The target is a PaaI family thioesterase from Candidatus Thiosymbion oneisti.

Target sequence: MSGEHSALSPIARCLRPPPPDAGVVVGGIYRYGDGVRADFLAPHEYQGHPGIVHGGVSAMLLDEVMGYAVVANQATHAITQRLRITYISPVPTGENHYLQAQLESFEGDFGVVLGNIFNQEGELLVTATGLFRLENDIAANFALRDSQTGIQPTPESRD

Starting minibinder sequence: MSLWQFIAKLIRLAEELLKTGLSKEEQVEKLKEAVREWAKEGNEEEASKVRVYSEGNAIIIQISQ

Modelled complex:
Amino acid sequence: MSGEHSALSPIARCLRPPPPDAGVVVGGIYRYGDGVRADFLAPHEYQGHPGIVHGGVSAMLLDEVMGYAVVANQATHAITQRLRITYISPVPTGENHYLQAQLESFEGDFGVVLGNIFNQEGELLVTATGLFRLENDIAANFALRDSQTGIQPTPESRD
Amino acid sequence: MSLWQFIAKLIRLAEELLKTGLSKEEQVEKLKEAVREWAKEGNEEEASKVRVYSEGNAIIIQISQ
Repeated sequence: MSGEHSALSPIARCLRPPPPDAGVVVGGIYRYGDGVRADFLAPHEYQGHPGIVHGGVSAMLLDEVMGYAVVANQATHAITQRLRITYISPVPTGENHYLQAQLESFEGDFGVVLGNIFNQEGELLVTATGLFRLENDIAANFALRDSQTGIQPTPESRD
Repeated sequence: MSLWQFIAKLIRLAEELLKTGLSKEEQVEKLKEAVREWAKEGNEEEASKVRVYSEGNAIIIQISQ
């Protein structure tokens, strides 16, 4: 969620206006069910293969919305530590889509987040899981404690 | 407090305001008051990046450069 110009940000250029009953909307992202949602249409200049949204653009959209799933549930910034994306089917440019993300659990100082891109028929096109490192005044200096080689951080508690 | 820490608090305030009987105009004004108070705490530049308005029944928080 950097301080990019909204008119110049690739993410901002893809995001569609939220529905009128969205409640609280931040940068086009709003609460939906137990998670968050954004509606998007990627313009043709963001294609990779002709007519298909570049996989990197899908990744940027997923990263932004999944990060917001953490922000919406916590009073803190979330830093992407790991993002695993499975591209199931092409995402056409010039068509409306929606992205849903949900904070599933915490493992230590990480939020575990799921994110999905759907077409308007509700078909799953792209799925992702991610670890988002929590960063706040109360979360302490876990970066100083977690300097390890080849070993994943040990969870401090369960949700 | 950082911009994103403030935004997280602003979201929670907005969500609580949605549960009140206040009009959207009143809800927006209370959120704008929160932004102004944060600005006065030495955060004028960052606070200037935050716009709050309503669109239909939605409360919009927009962050710009």

All structures and binding outcomes here are computed predictions, and none has been tested by experiment.

For the binder carrying Arg12Pro, predicted association with the target is strongly disfavored relative to the reference, the best design so far and initially the starting sequence. Arg12, in the binder's first helix, only grazes target Asn73, Gln74 and Ala75, yet the mutant cannot be placed reliably. Proline lacks a backbone NH and may distort the helix in a way this sequence cannot accommodate.

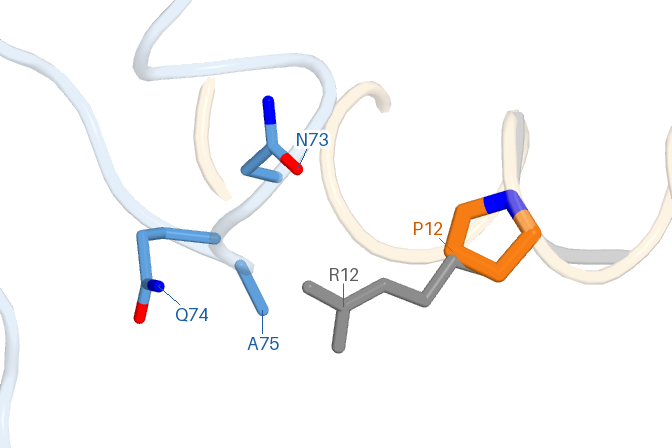
Arg12Pro laid onto the earlier pose near target Asn73, Gln74 and Ala75, with the old side chain gray, the new one orange and target residues blue. These views use one predicted model apiece and draw its polar contacts as dashes; some don't hold up in repeat predictions, and the text doesn't count them.

Trp4Leu, Glu15Arg and Glu55Leu on the binder send predicted binding far down, leaving no dependable model of the complex. In the reference, helical Trp4 rests against target His77, while Glu55, in the first strand, just reaches target Pro20. Helical Glu15 contacts target Val24 and forms a salt bridge with target Arg31. Placing one arginine opposite another is a plausible cause, although the mutations are not separated.

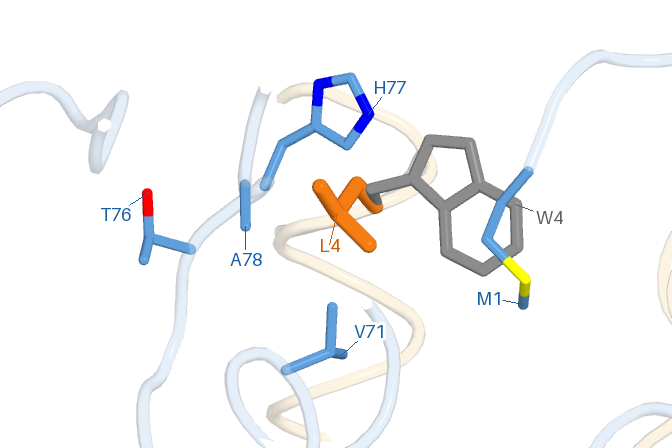
Trp4Leu laid onto the earlier pose near target Val71, Thr76 and His77.

In this binder, Ser64Asn does not appreciably alter predicted binding. Ser64, in the terminal loop, has no lasting contact with the target, and asparagine only brushes target Ala7. Exchanging small polar residues at the periphery appears to matter little, and the reference stands.

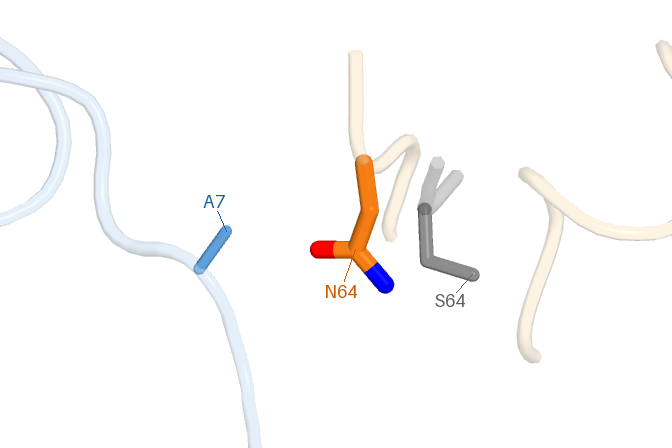
Ser64Asn beside target Ala7.

The predicted effect of Ala14Ser, Glu15Lys and Ile60Val on binding is strongly negative, and the binder's position becomes uncertain. Lysine puts a positive charge where Glu15 pairs with target Arg31. Serine adds a hydroxyl where helical Ala14 meets the nonpolar target Val24, and valine shortens the second-strand side chain that covers target Val25. Any of these could contribute.

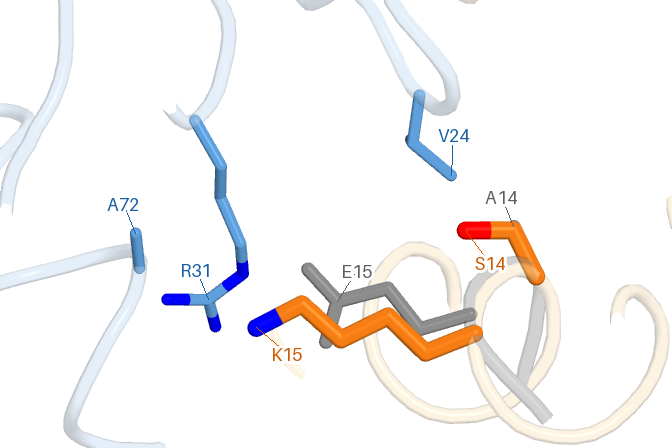
Glu15Lys and Ala14Ser laid onto the earlier pose near target Val24, Arg31 and Ala72.

Consider Trp4Gln, Asn57Leu and Ile59Leu, which together leave predicted binding about level with the reference. Gln4 keeps the contact with target His77, reaches target Val71, and hydrogen-bonds to target His77 and the backbone of target Ala78. Binder residues 57 and 59 retain their backbone hydrogen bonds, to target Pro20 and to target Gly23 and Val25 respectively. Binder Leu18 loses target Val24, however, which may offset the gains. The mutations are not kept.

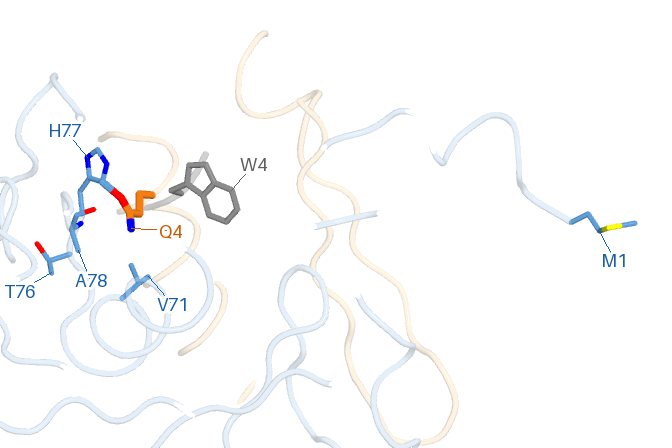
Trp4Gln among target Val71, Thr76, His77 and Ala78.

The predicted change in binding for Gln5Asn, Ala8Leu and Ile60Val is a large decrease, with no credible arrangement of the two chains. In the reference helix, Gln5 only skims target Asn136 and Asp137, whereas Ala8 sits against target Ala75. Leucine may be too large for that spot, and Val60 again offers less surface to target Val25.

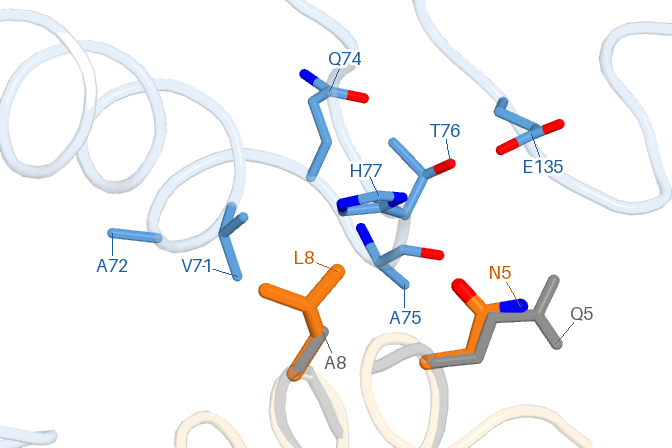
Ala8Leu and Gln5Asn laid onto the earlier pose near target Ala75, Thr76, His77 and Glu135.

For the design carrying Gln5Tyr, Ile11Ser and Arg12Thr, computed association is strongly disfavored, and no clear binding geometry emerges. Of these helical residues, Gln5 and Arg12 make only glancing contacts, but Ile11 lies against target Val26 and Tyr68. Replacing that hydrophobic group with a small polar one is the likeliest explanation.

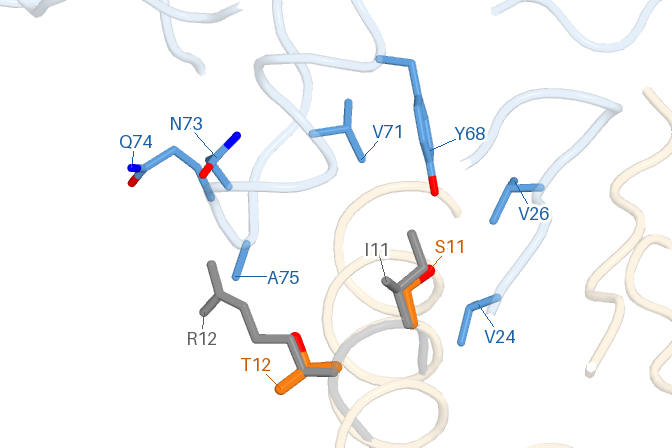
Ile11Ser and Arg12Thr laid onto the earlier pose near target Val26, Tyr68 and Ala75.

Ile60Phe, Ile63Val and Ser64Asn on the binder bring predicted binding up, and this design becomes the reference. Ile60 contacts only target Val25, whereas Phe60 spans target Val25 and Pro18, and a flat aromatic ring is a good partner for proline. Val63 gives up a faint contact with target Val26, and Asn64 makes no persistent contact. Since Ser64Asn is neutral alone, the contacts point toward Phe60, though its effect is not isolated.

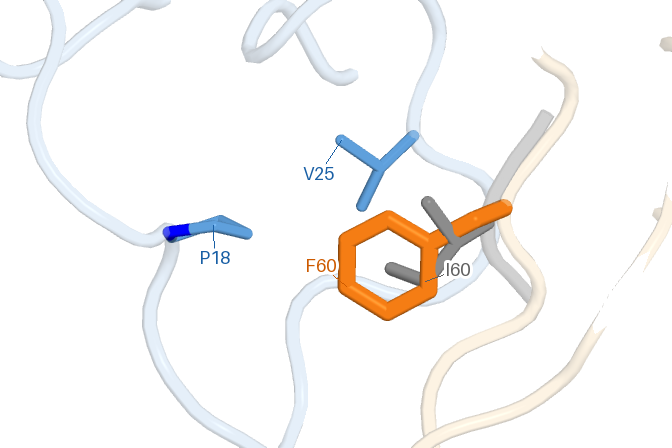
Ile60Phe with target Pro18 and Val25.

In this binder, Glu15Phe, Ala58Thr and Ile59Leu sharply reduce predicted binding, and the model no longer settles on a placement. Phenylalanine cannot form the salt bridge to target Arg31, and threonine adds bulk to the second strand near target Pro20, Gly23 and Val25. Leu59 preserves its backbone hydrogen bonds in an earlier design, so suspicion falls more on the other two mutations.

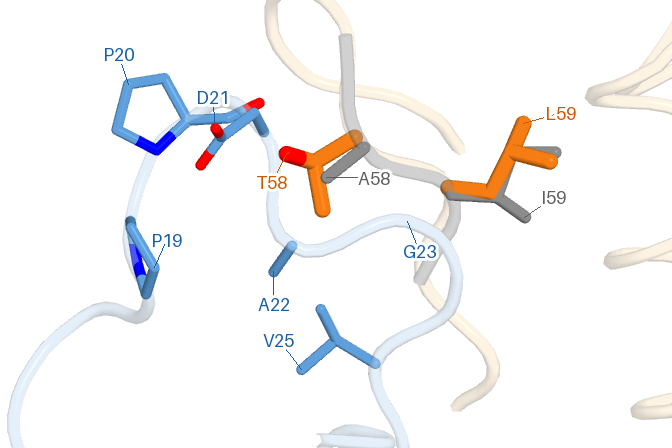
Ala58Thr and Ile59Leu laid onto the earlier pose near target Pro20, Gly23 and Val25.

The effect of Ala14Thr, Glu15Gln and Leu18Tyr on predicted binding is strongly negative, with no trustworthy complex to inspect. All three original residues contact target Val24 from the helix, and Leu18 also meets target Gly23. Glutamine keeps the shape of Glu15 but removes the charge facing target Arg31, while branched threonine may crowd the space that suits Ala14.

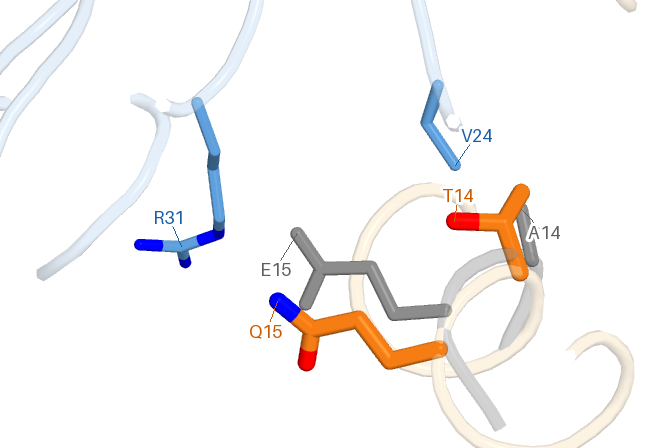
Glu15Gln and Ala14Thr laid onto the earlier pose near target Val24 and Arg31.

Consider Ala8Gly, Leu18Pro and Ile61Leu, which greatly worsen predicted binding and shift the binder on the target. Gly8 only grazes target Val71 and Ala75, in place of alanine's firm contact with Ala75, and Pro18 on the binder loses target Gly23 and Val24. In the second strand, Leu61 keeps its backbone hydrogen bond to target Val25 and its contact with target Val26, and adds target Val24. That addition apparently cannot make up for the weakened helical contacts.

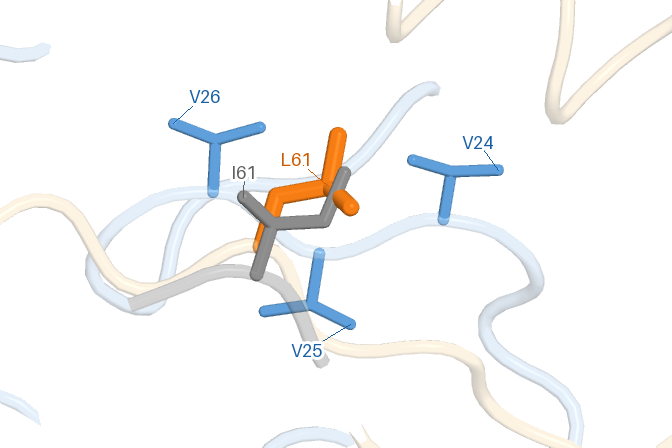
Ile61Leu with target Val24, Val25 and Val26.

The predicted change in binding for Trp4His is an increase, and this design becomes the reference. Here a single mutation accounts for the gain. Both side chains lean against target His77, so the contacts do not explain it. The smaller, more polar ring may simply fit better beside that target loop.

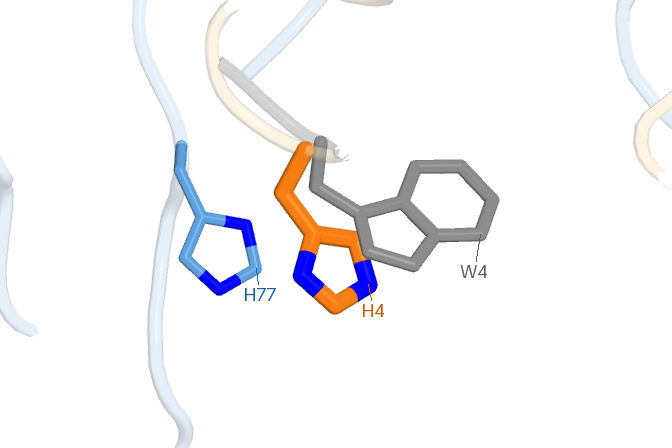
Trp4His beside target His77, with the old binder laid onto the new pose.

For the binder carrying Glu55Tyr, Asn57Met and Gln62Tyr, predicted association is strongly disfavored, and its location on the target is unresolved. In the reference, Glu55 makes no regular contact, loop residue Asn57 brushes target Pro20 and Gly23, and Gln62 brushes target Gly27. Such light contacts leave the loss unexplained, although larger, less polar residues could disturb the binder's strands.

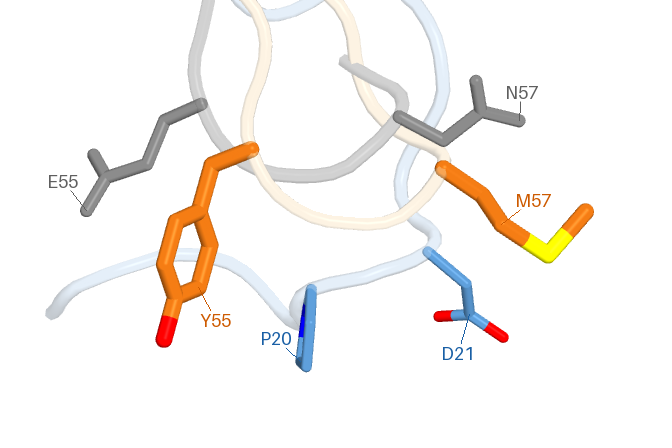
Asn57Met and Glu55Tyr near target Pro20 and Asp21.

Ile61Met on the binder takes predicted binding far down. Like isoleucine, methionine contacts target Val26 while its backbone hydrogen-bonds to target Val25 and Gly27. It also reaches target Val24, and the binder shifts, as in the design containing Leu61. No lost contact at this position accounts for the result, but the longer side chain may alter how the binder seats in this sequence context.

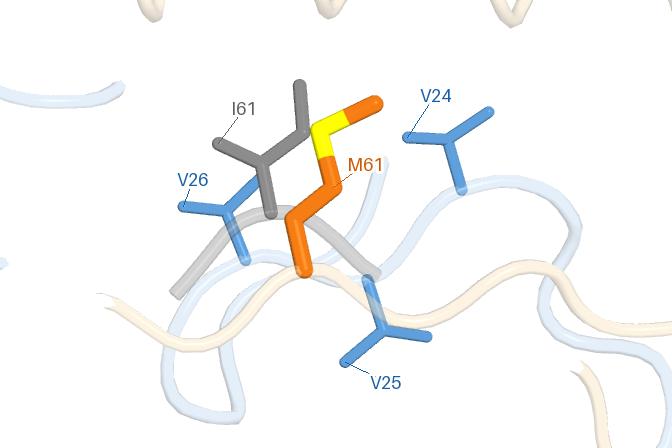
Ile61Met with target Val24, Val25 and Val26.

In this binder, Ala14Leu, Ala58Tyr and Gln62His greatly reduce predicted binding and leave the complex poorly defined. Ala14 already touches target Val24, and Ala58 lies just within reach of target Pro20, Gly23 and Val25, so large side chains could obstruct either site. Gln62 has only a slight contact with target Gly27 to lose.

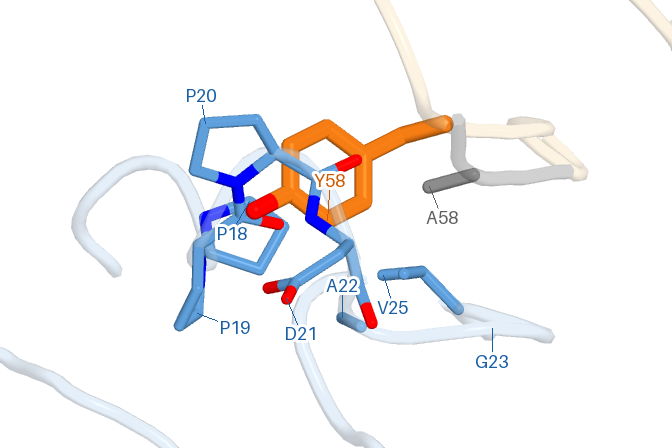
Ala58Tyr laid onto the earlier pose near target Pro20, Gly23 and Val25.

The predicted effect of His4Gln, Lys9Val and Asn57Leu on binding is negative, and the binder moves. Gln4 again contacts target Val71 and His77 and hydrogen-bonds to target His77 and the Ala78 backbone. Helical Val9 skims target Phe142 and Leu144, where lysine has no stable contact, while Leu57 stays as loosely engaged as asparagine. The additional hydrogen bonds do not ensure a better design, perhaps because histidine fits better or because valine is a poor helix former.

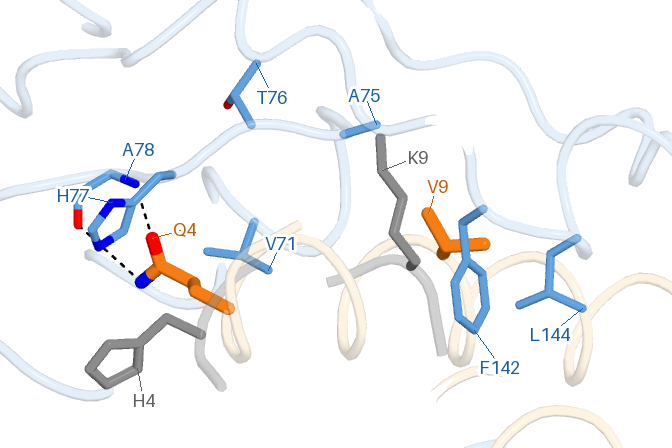
His4Gln and Lys9Val with target Val71, His77, Ala78, Phe142 and Leu144.

Consider Arg12Pro, Leu18Tyr and Ile61Met, which together improve predicted binding and give a new reference. Pro12 rests firmly against target Ala75, which arginine only grazes, while binder Ala8 loses that partner. Binder Gln5 now contacts target Thr76 and hydrogen-bonds to it and to the backbone of target His77. Tyr18 keeps target Gly23 but releases target Val24. Met61 keeps the backbone hydrogen bonds and the contact with target Val26, this time without reaching target Val24.

Arg12Pro and Ile61Met each fare much worse alone in earlier references, and Leu18Tyr also appears in an unfavorable design. Their effects evidently depend on the surrounding sequence. A reasonable inference is that the combination reseats the helix against the target loop from Ala75 to His77, but no single mutation can be credited.

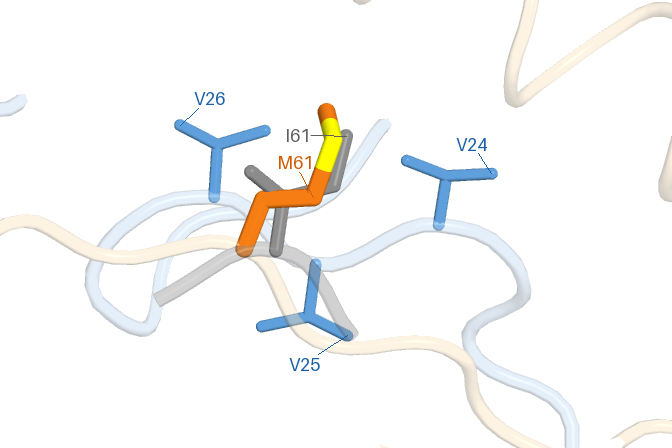
Ile61Met beside target Val24, Val25 and Val26.

The computed change in binding for Lys9Val, Glu15Leu and Tyr18Ala is a large decrease, and no convincing placement remains. In the reference, Lys9 now hydrogen-bonds to the backbone of target Ala75, which a valine side chain cannot do. Leu15 cannot pair with the charge of target Arg31, and Ala18 offers less surface to target Gly23. The three losses may compound one another.

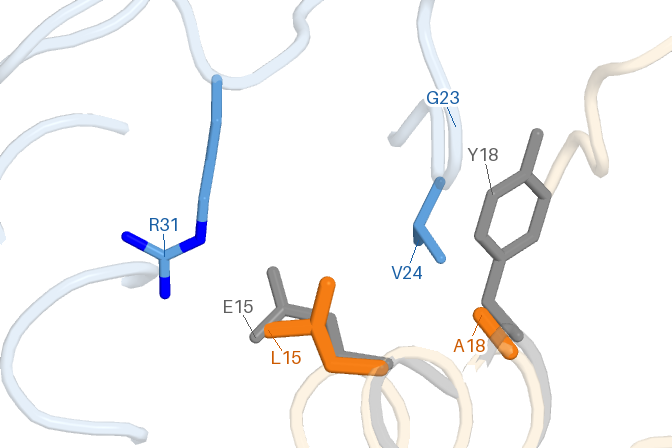
Glu15Leu and Tyr18Ala laid onto the earlier pose near target Gly23, Val24 and Arg31.

For the design carrying Ile7Leu, Ala14Gly and Gln62Arg, predicted association is strongly disfavored, and the binder has no well-defined position. Helical Ile7 and strand residue Gln62 only brush target Val26 and Gly27, respectively. Glycine removes the methyl group that Ala14 presents to target Val24 and tends to destabilize helices, making it a plausible contributor.

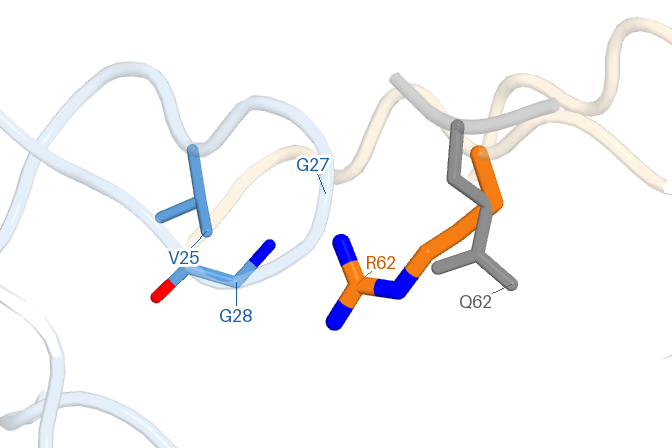
Gln62Arg laid onto the earlier pose near target Val25, Gly27 and Gly28.

The best design overall carries Trp4His, Arg12Pro, Leu18Tyr, Ile60Phe, Ile61Met, Ile63Val and Ser64Asn. It is predicted to bind far better than the starting design, and its interface is modeled with confidence.

Final sequence: MSLHQFIAKLIPLAEELYKTGLSKEEQVEKLKEAVREWAKEGNEEEASKVRVYSEGNAIFMQVNQ

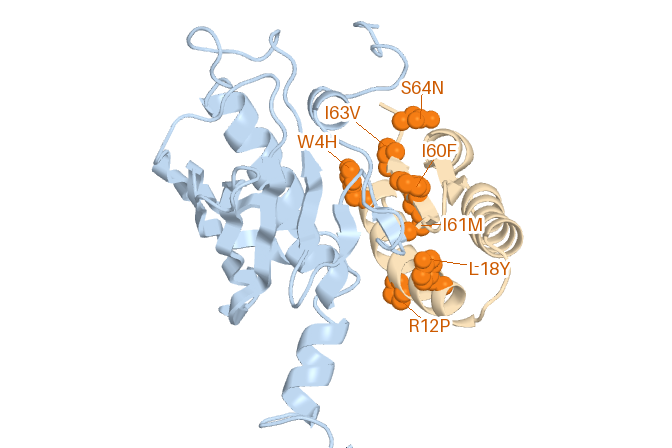
The final complex, with the target pale blue, the binder pale orange and side chains that differ from the start as orange spheres.

The predictions favor a binder that pairs a strand with the target segment from Gly23 to Gly27, through backbone hydrogen bonds from binder positions 59 and 61. This strand should present hydrophobic side chains, with an aromatic ring at 60 over target Pro18 and Val25, and a nonpolar residue at 61 against target Val26.

On the binder's helix, they favor hydrophobic Ile11 against target Val26 and Tyr68, small Ala14 against target Val24, and acidic Glu15 opposite target Arg31. The target loop from Ala75 to His77 is best met by His4, a small Ala8, and the hydrogen-bonding side chains of Gln5 and Lys9. Pro12, Tyr18 and Met61 are favored as a set and should not be assumed to help separately.

The changes to avoid are removing or reversing the charge at binder position 15, making 11 small and polar, shortening 60, replacing the alanines at 8, 14 and 58, and putting larger residues at 62. These cautions come from designs with several simultaneous mutations, so they describe predicted tendencies rather than isolated effects.